User: The target is a DUF488 domain-containing protein from Actinomycetota.

Target sequence: MTATIVSVGYQGRSVDELIDVLRTGEVELLVDVRLNPISRKPGFSKKPLSQALAEAGIGYRHERALGNPRDNRDPFDRERYEAYLLEVGSAALVEMLELAKSVRIALLCFEREHSDCHRSCILDFAAQKHAVRMLKL

Starting minibinder sequence: QNNVSDKELDELAEDMVDLAIDFKLDLKDAISYFKELFYLLFDDDPDDDVFYELFSRFLIKFIIEKRKQ

Here is the predicted structure of the unmutated complex.
Amino acid sequence: MTATIVSVGYQGRSVDELIDVLRTGEVELLVDVRLNPISRKPGFSKKPLSQALAEAGIGYRHERALGNPRDNRDPFDRERYEAYLLEVGSAALVEMLELAKSVRIALLCFEREHSDCHRSCILDFAAQKHAVRMLKL
Amino acid sequence: QNNVSDKELDELAEDMVDLAIDFKLDLKDAISYFKELFYLLFDDDPDDDVFYELFSRFLIKFIIEKRKQ
């Protein structure tokens, strides 16, 4: 029927807390949409995060093409990101939507609030063009 | 922000090298990428000691990892 895509941010969460949230959403694959998947917050850089997720039975995939461009921060411009998504991120977006038909995925970036992050643009586009429902965690 | 432990320096250097290897960067591009990541992680203009300490660890680890190809 309608595919569900989870929206999650790691602000204010430990890796263990993130894993608990992902289990609540029955997430099978975390799609990391950070342009640079690196953090001073322990465990949230790409390799240690993917290792912790693997130990919990959750897949990990980094999609840099869905990242927010470096020059589109402070302030975040939604229209500029949407243009970028259609020009540069479109192939990654299509792949993600195909995966979502058979795998419960979550989009990850830093911001705890869905609306504060470019992941909201990705999910709004998905909901408009495809049979997708979002679950904000 | 400038109070960075040896443990954090080692962990960040490893994380940065992992990304540079994942993105298949050569040495020149890896050095450029290090600078991008450093200023992303340390907005508050940390002193030169943090930059050089982290860069030294990054460079050594990157060269070692490249030789494992």

All structures and binding outcomes here are computed predictions, not measurements.

Would you expect changing the binder's tyrosine 39 to valine to destabilise the complex?

Expert: Yes, it is predicted to be greatly destabilised. Tyr39, in the binder's second helix, has no stable contact with the target, and the valine variant cannot be placed reliably, so contacts don't explain the loss. Valine is smaller and less suited to helices, and may weaken the binder's own fold. The starting design remains the baseline.

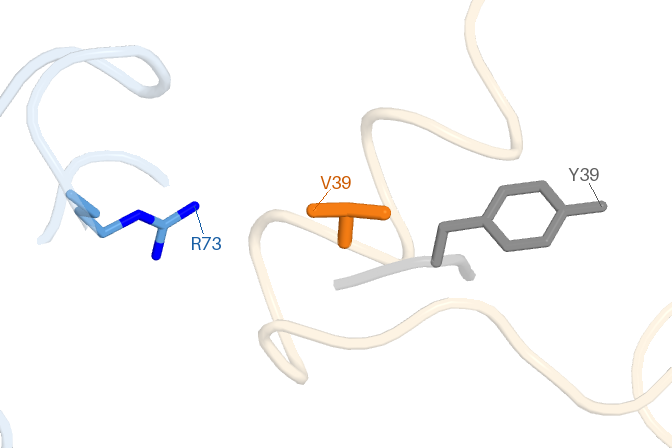
Tyrosine 39 to valine, overlaid on the earlier pose near target Arg73, with the old side chain gray, the new one orange and target residues blue. In every panel, a dashed line is a polar contact in that particular model; the text counts only contacts that most of the models share.

User: Is it correct to say that changing glutamine 1 to serine outperforms the baseline?

Expert: No, predicted performance is on par. Gln1, at the binder's N-terminus, only grazes the target's Arg40, and serine makes no lasting contact. That glancing touch seems to be worth little. Glutamine stays.

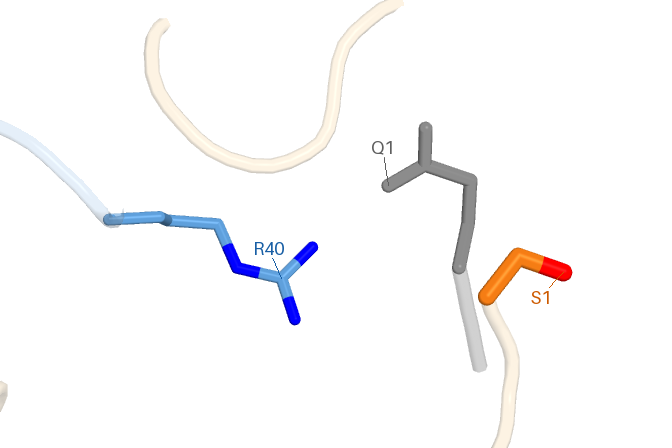
Glutamine 1 to serine, with target Arg40.

User: How would you tag leucine 19 to proline: better, worse or tie?

Expert: Worse, by a wide predicted margin. Leu19, in the binder's first helix, rests against the target's Pro37, Ile38 and Lys46. Proline reaches only Pro37, and the binder's Asp18 also loses touch with the target's Lys47. Proline lacks the backbone hydrogen that a helix needs, so it probably distorts the helix as well as giving up nonpolar contact. Leucine stays.

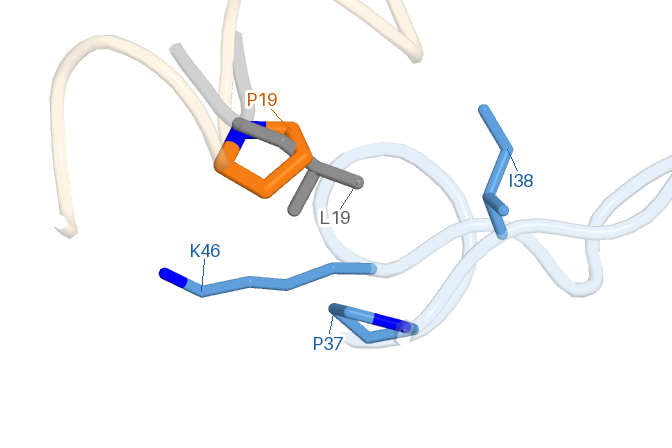
Leucine 19 to proline, with target Pro37, Ile38 and Lys46.

User: Is the binder worse after changing aspartate 15 to lysine?

Expert: Yes, it is predicted to bind far worse. Asp15, in the first helix, lies against the target's Ile38 and Ser45 and hydrogen-bonds to the serine. Lysine holds no contact, and the binder adopts a different pose. A long, positive side chain is probably a poor fit for a target surface already rich in lysine and arginine. The change is dropped.

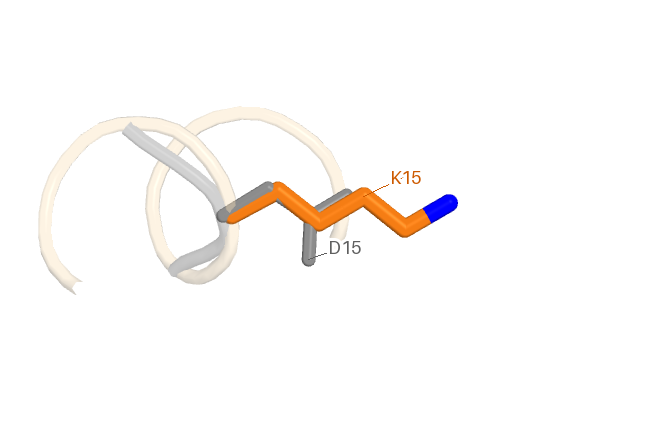
Aspartate 15 to lysine, with the old binder overlaid on the new pose and no target residue near enough to draw.

User: If proline 46 to glycine were the only difference from the baseline, would binding remain the same?

Expert: No, it is predicted to increase. Position 46 is in a binder loop and has no steady contact with the target as either residue. Next door, however, the binder's Asp45 gains a salt bridge to the target's Arg40. Replacing rigid proline with flexible glycine may let the loop bring that aspartate into reach. This variant becomes the baseline.

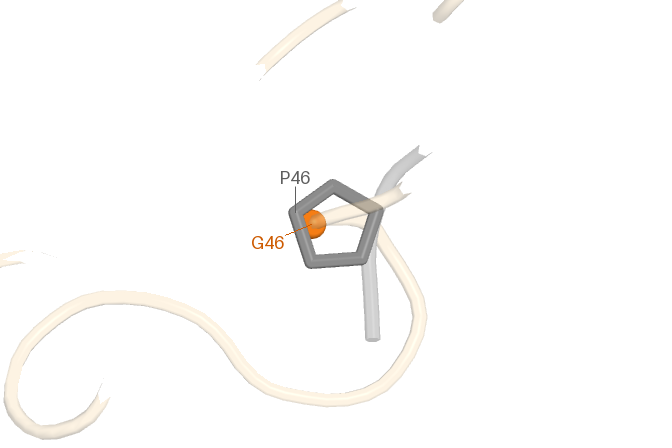
Proline 46 to glycine, with no target residue near enough to draw.

User: Does leucine 41 to phenylalanine improve binding?

Expert: No, it makes predicted binding worse. Like leucine, phenylalanine at this second-helix position sits against the target's Ile38, Ser39 and Arg40, but its surroundings shift. The binder's Leu12 gains contact with target Ile38, while binder Asp18, Leu40 and Asp45 lose target Lys47, Asn36 and Arg40, respectively. The bulky ring may fit only by displacing its neighbours. Leucine stays.

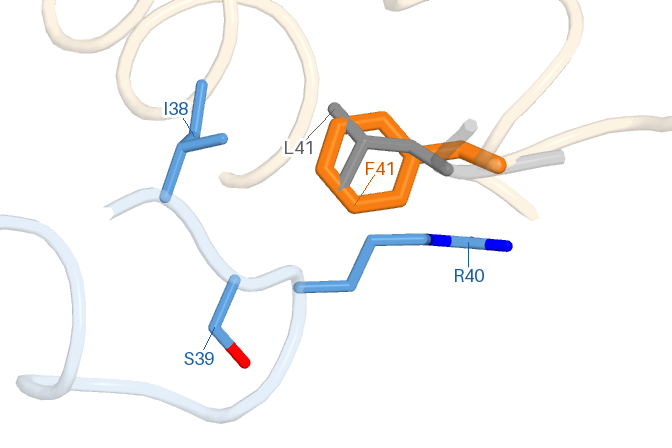
Leucine 41 to phenylalanine, with target Ile38, Ser39 and Arg40.

User: Would you expect leucine 37 to methionine to destabilise the complex?

Expert: Yes, it is likely destabilised. Leu37, in the binder's second helix, touches the target's Asn36 and Ile38, whereas methionine touches only Ile38. The binder's Glu36 gains a hydrogen bond to target Asn36, apparently without making up the difference. Both side chains are nonpolar, so leucine's branched shape may be what suits this spot. The baseline is unchanged.

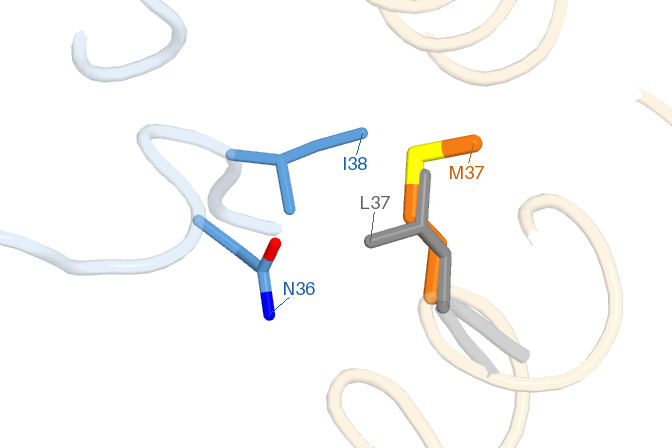
Leucine 37 to methionine, with target Asn36 and Ile38.

User: Is it correct to say that leucine 41 to isoleucine outperforms the baseline?

Expert: No, it is predicted to underperform badly. Isoleucine keeps the target's Ile38 and Arg40 but loses Ser39, and the salt bridge from binder Asp45 to target Arg40 disappears. Isoleucine is the same size as leucine but branches closer to the backbone. Together with the phenylalanine result, this suggests that being nonpolar is not enough here and shape matters. Leucine stays.

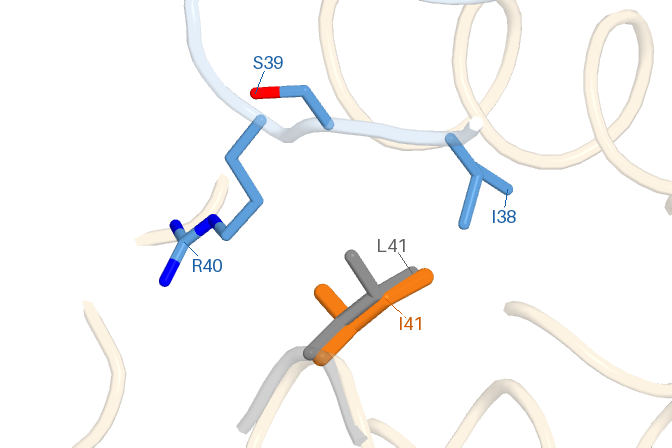
Leucine 41 to isoleucine, with target Ile38, Ser39 and Arg40.

User: Better, worse or tie for aspartate 18 to glutamate?

Expert: A predicted tie. Asp18, in the first helix, leans on the target's Lys47, and the longer glutamate keeps that contact while adding a salt bridge to it. Meanwhile, the binder's Asp45 loses its bridge to target Arg40. The gain and loss may cancel, or these charge pairs may each contribute little. Aspartate stays.

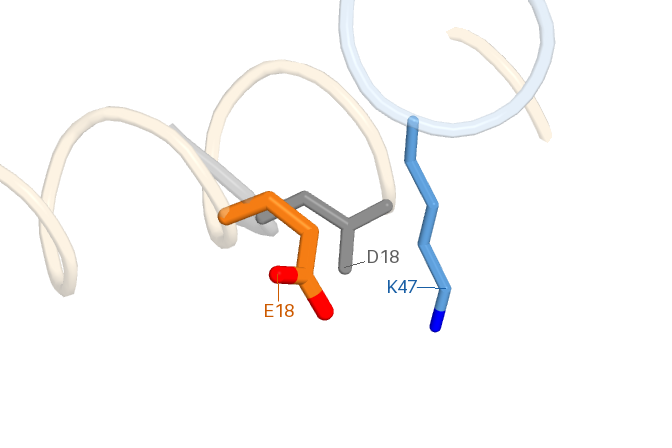
Aspartate 18 to glutamate, with target Lys47.

User: Is the binder worse after changing aspartate 22 to glutamine?

Expert: Yes, predicted binding is much worse. Asp22, in the first helix, forms a salt bridge with the target's Lys46. Glutamine is longer and uncharged, so it cannot form that bridge. The variant has no dependable pose to inspect, but the result suggests that this charge pair helps anchor the binder. The change is dropped.

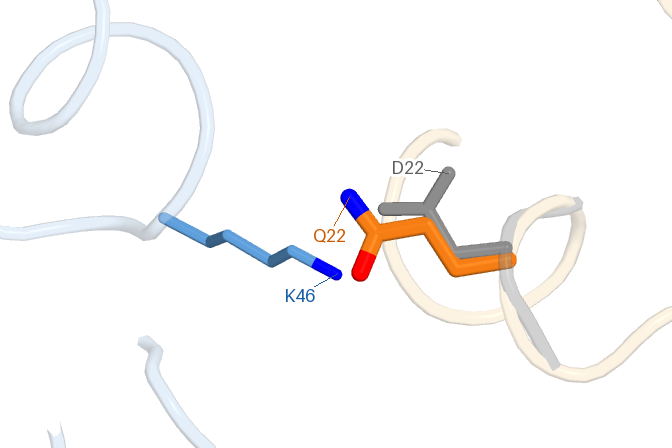
Aspartate 22 to glutamine, overlaid on the earlier pose, with target Lys46.

User: If glutamate 8 to serine were the only difference, would binding remain the same?

Expert: No, it is expected to decrease. Glu8, in the first helix, forms a salt bridge with the target's Arg40, while the short, neutral serine makes no steady contact. The binder's Leu12 also loses target Arg40, and its Phe23 loses target His62. The binder's Lys7 newly touches target Arg40 and hydrogen-bonds to target Ser45 and the backbone of Ser39, but this seems an inadequate substitute. Glutamate stays.

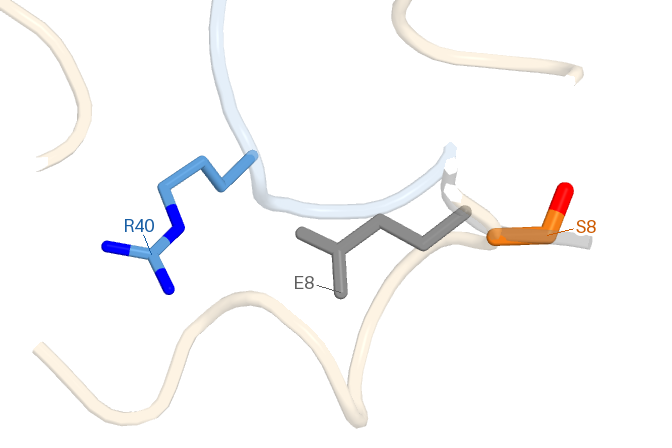
Glutamate 8 to serine, with target Arg40.

User: Does phenylalanine 42 to asparagine improve binding?

Expert: No, it makes predicted binding far worse. Phe42, in the loop after the binder's second helix, lies against the target's Arg40. Asparagine hydrogen-bonds to that arginine instead, but the binder's Glu8 and Asp45 lose their salt bridges to it, and its Leu12 loses contact too. Aromatic rings pair well with arginine, and this one may hold it where the other side chains can reach it. Phenylalanine stays.

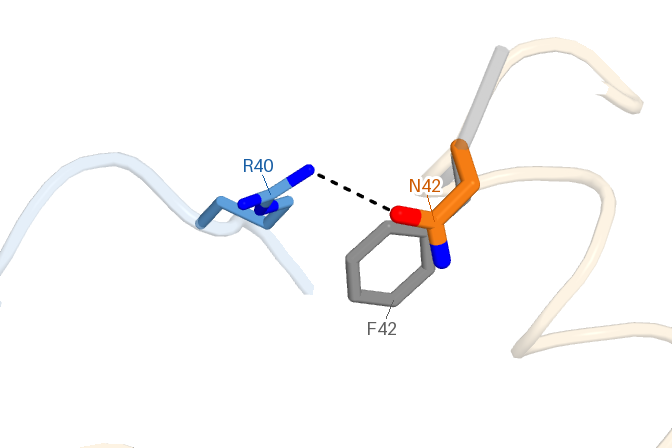
Phenylalanine 42 to asparagine, with target Arg40.

User: Would you expect leucine 27 to glutamate to destabilise the complex?

Expert: No, the complex is likely stabilised. Neither residue at this second-helix position makes steady contact with the target, so contacts don't explain the gain. Extra negative charge might complement the target's positive surface from a distance, or glutamate might suit the binder's own structure better. This variant becomes the baseline, carrying both Glu27 and Gly46.

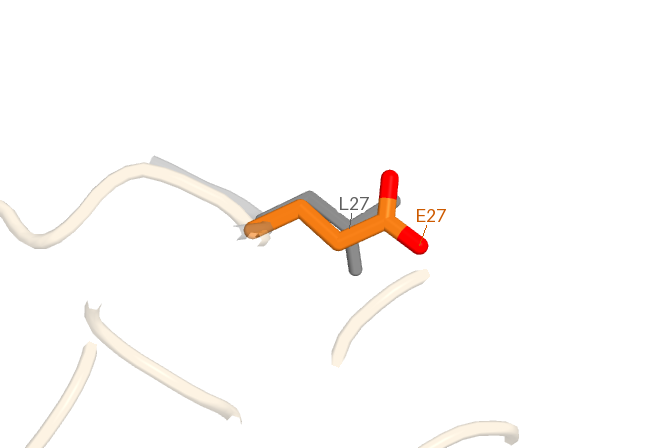
Leucine 27 to glutamate, with no target residue near enough to draw.

User: Is it correct to say that aspartate 10 to glutamate outperforms that baseline?

Expert: No, the two are predicted to be on par. Position 10 is in the binder's first helix, and neither side chain engages the target. The change keeps the charge and adds only a little length, so there is probably little for the interface to respond to. Aspartate stays.

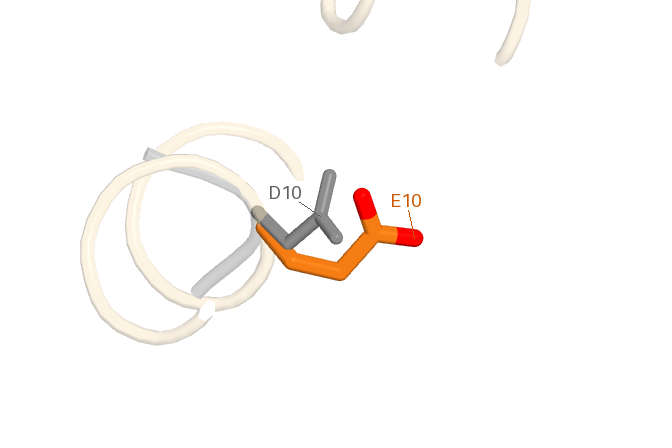
Aspartate 10 to glutamate, with no target residue near enough to draw.

User: Which tag fits leucine 19 to aspartate: better, worse or tie?

Expert: Worse, in the prediction. Of leucine's partners on the target, aspartate still lies against Pro37, loses Ile38 and now meets Lys46 through a salt bridge. It also bridges to target Arg64. Elsewhere, the binder's Phe23 leaves target His62, and its Tyr33 loses both its hydrogen bond and its packing with target Asn36. Proline also gave up Ile38, which suggests that nonpolar contact matters more here than added charge pairs. Leucine stays.

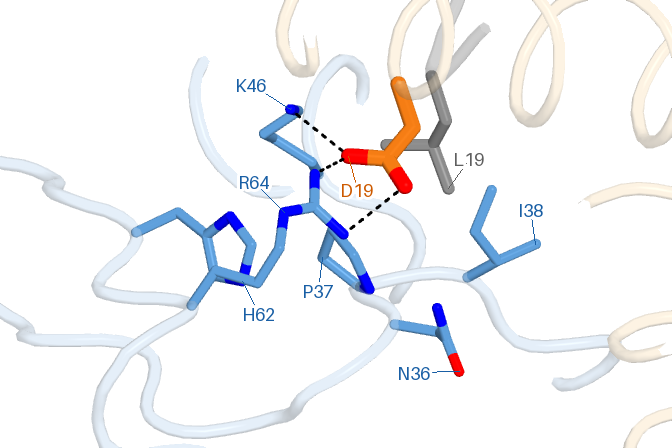
Leucine 19 to aspartate, with target Asn36, Pro37, Ile38, Lys46, His62 and Arg64.

User: On the current baseline, is the binder worse after changing glutamine 1 to serine?

Expert: No, it is predicted to bind about the same. This time neither residue holds a contact with the target. That agrees with the earlier round and suggests that the tip of the chain contributes little. Glutamine stays.

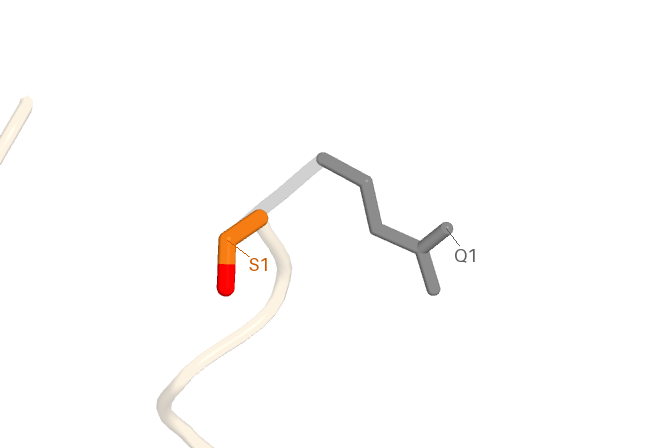
Glutamine 1 to serine, with the old binder overlaid on the new pose and no target residue near enough to draw.

User: If glutamate 36 to leucine were the only difference, would binding remain the same?

Expert: No, it is predicted to fall sharply. Glu36, in the binder's second helix, hydrogen-bonds to the target's Asn36 and rests against its Arg70. The leucine variant cannot be positioned with confidence, so its contacts are unknown. A purely nonpolar side chain may be poorly suited to these polar neighbours. The change is dropped.

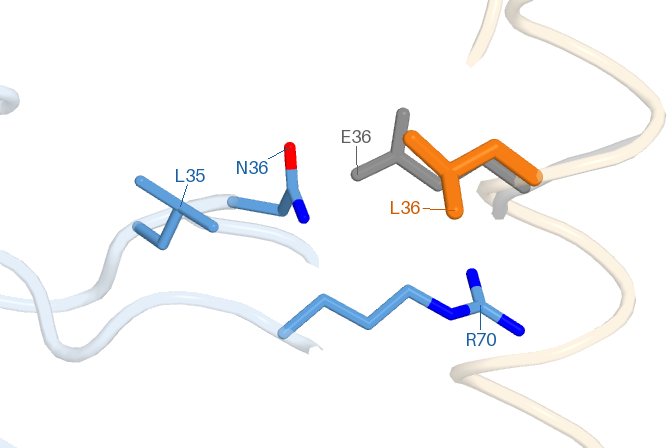
Glutamate 36 to leucine, overlaid on the earlier pose, with target Leu35, Asn36 and Arg70.

User: With Glu27 now in the binder, does leucine 41 to isoleucine improve binding?

Expert: No, it makes predicted binding worse, though less severely than before. Isoleucine again keeps the target's Ile38 and Arg40 while losing Ser39, and the binder's Asp45 again loses its salt bridge to target Arg40. The repeat supports the idea that leucine's shape fits this stretch of target loop. Leucine stays.

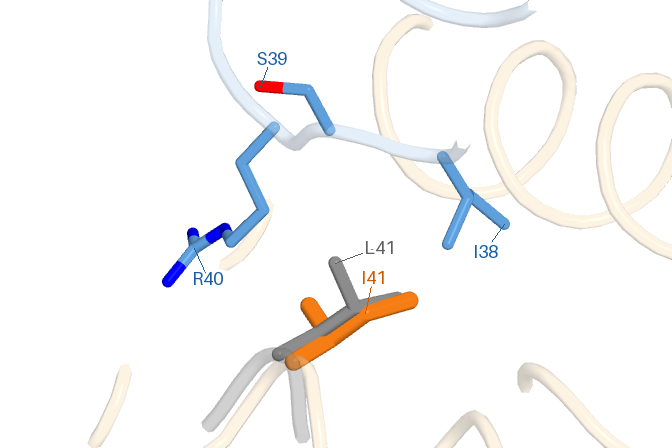
Leucine 41 to isoleucine, with target Ile38, Ser39 and Arg40.

User: Would you expect glutamate 36 to glutamine to destabilise the complex?

Expert: No, its stability likely stays the same. Glutamine loses the hydrogen bond to the target's Asn36 and only brushes its Arg70, so neither that bond nor the negative charge appears essential. Set beside the leucine result, this suggests that what matters is keeping the position polar. Glutamate stays.

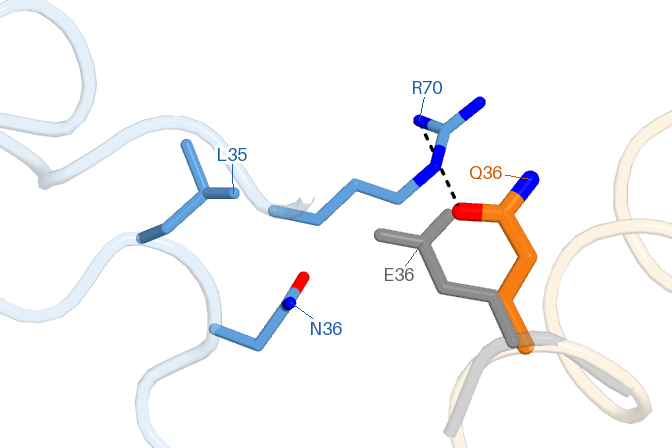
Glutamate 36 to glutamine, with target Leu35, Asn36 and Arg70.

User: Which design is best overall?

Expert: The one carrying proline 46 to glycine and leucine 27 to glutamate. It is predicted to bind far better than the start, with a confidently modelled interface, although neither changed residue makes steady contact with the target.

Final sequence: QNNVSDKELDELAEDMVDLAIDFKLDEKDAISYFKELFYLLFDDDGDDDVFYELFSRFLIKFIIEKRKQ

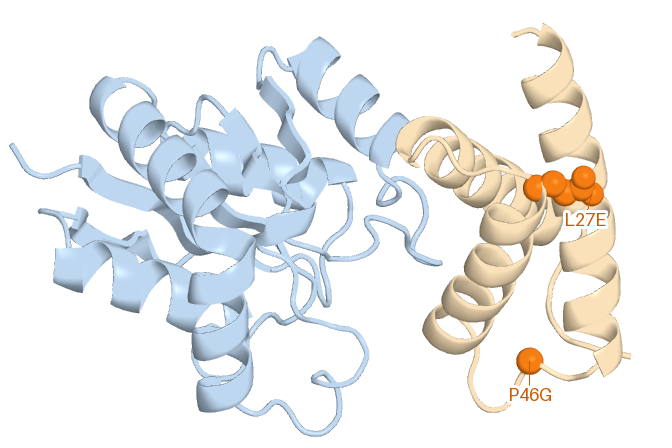
The final complex, with the target pale blue, the binder pale orange and the side chains that differ from the start as orange spheres.

User: What does this target want from a binder?

Expert: The predictions favor a nonpolar centre around the target's Ile38, with acidic groups facing the nearby lysines and arginines. The binder's Leu19, Leu37 and Leu41 cover that centre, and leucine beats every replacement tried at those positions. Binder Met16 also touches target Ile38, binder Phe23 meets target His62 and Arg64, and binder Tyr33 and Leu40 meet target Asn36, though no round changes those residues.

For the target's Arg40, the predictions favor the binder's aromatic Phe42 and acidic Glu8, with Gly46 possibly freeing its Asp45 to join them. They also favor binder Asp15 against target Ser45 and binder Asp22 against target Lys46. Binder position 18 accepts either acidic residue, and position 36 accepts glutamate or glutamine. Away from the contacts, Glu27 and Tyr39 are preferred, while the changes tried at positions 1 and 10 make little difference.

In the binder, the predictions argue against proline at 19, lysine at 15, leucine at 36, neutral residues at 8 or 22, and reshaping the central leucines. They also warn against trading nonpolar contact for a new hydrogen bond or salt bridge, which lowers predicted binding at both 19 and 42.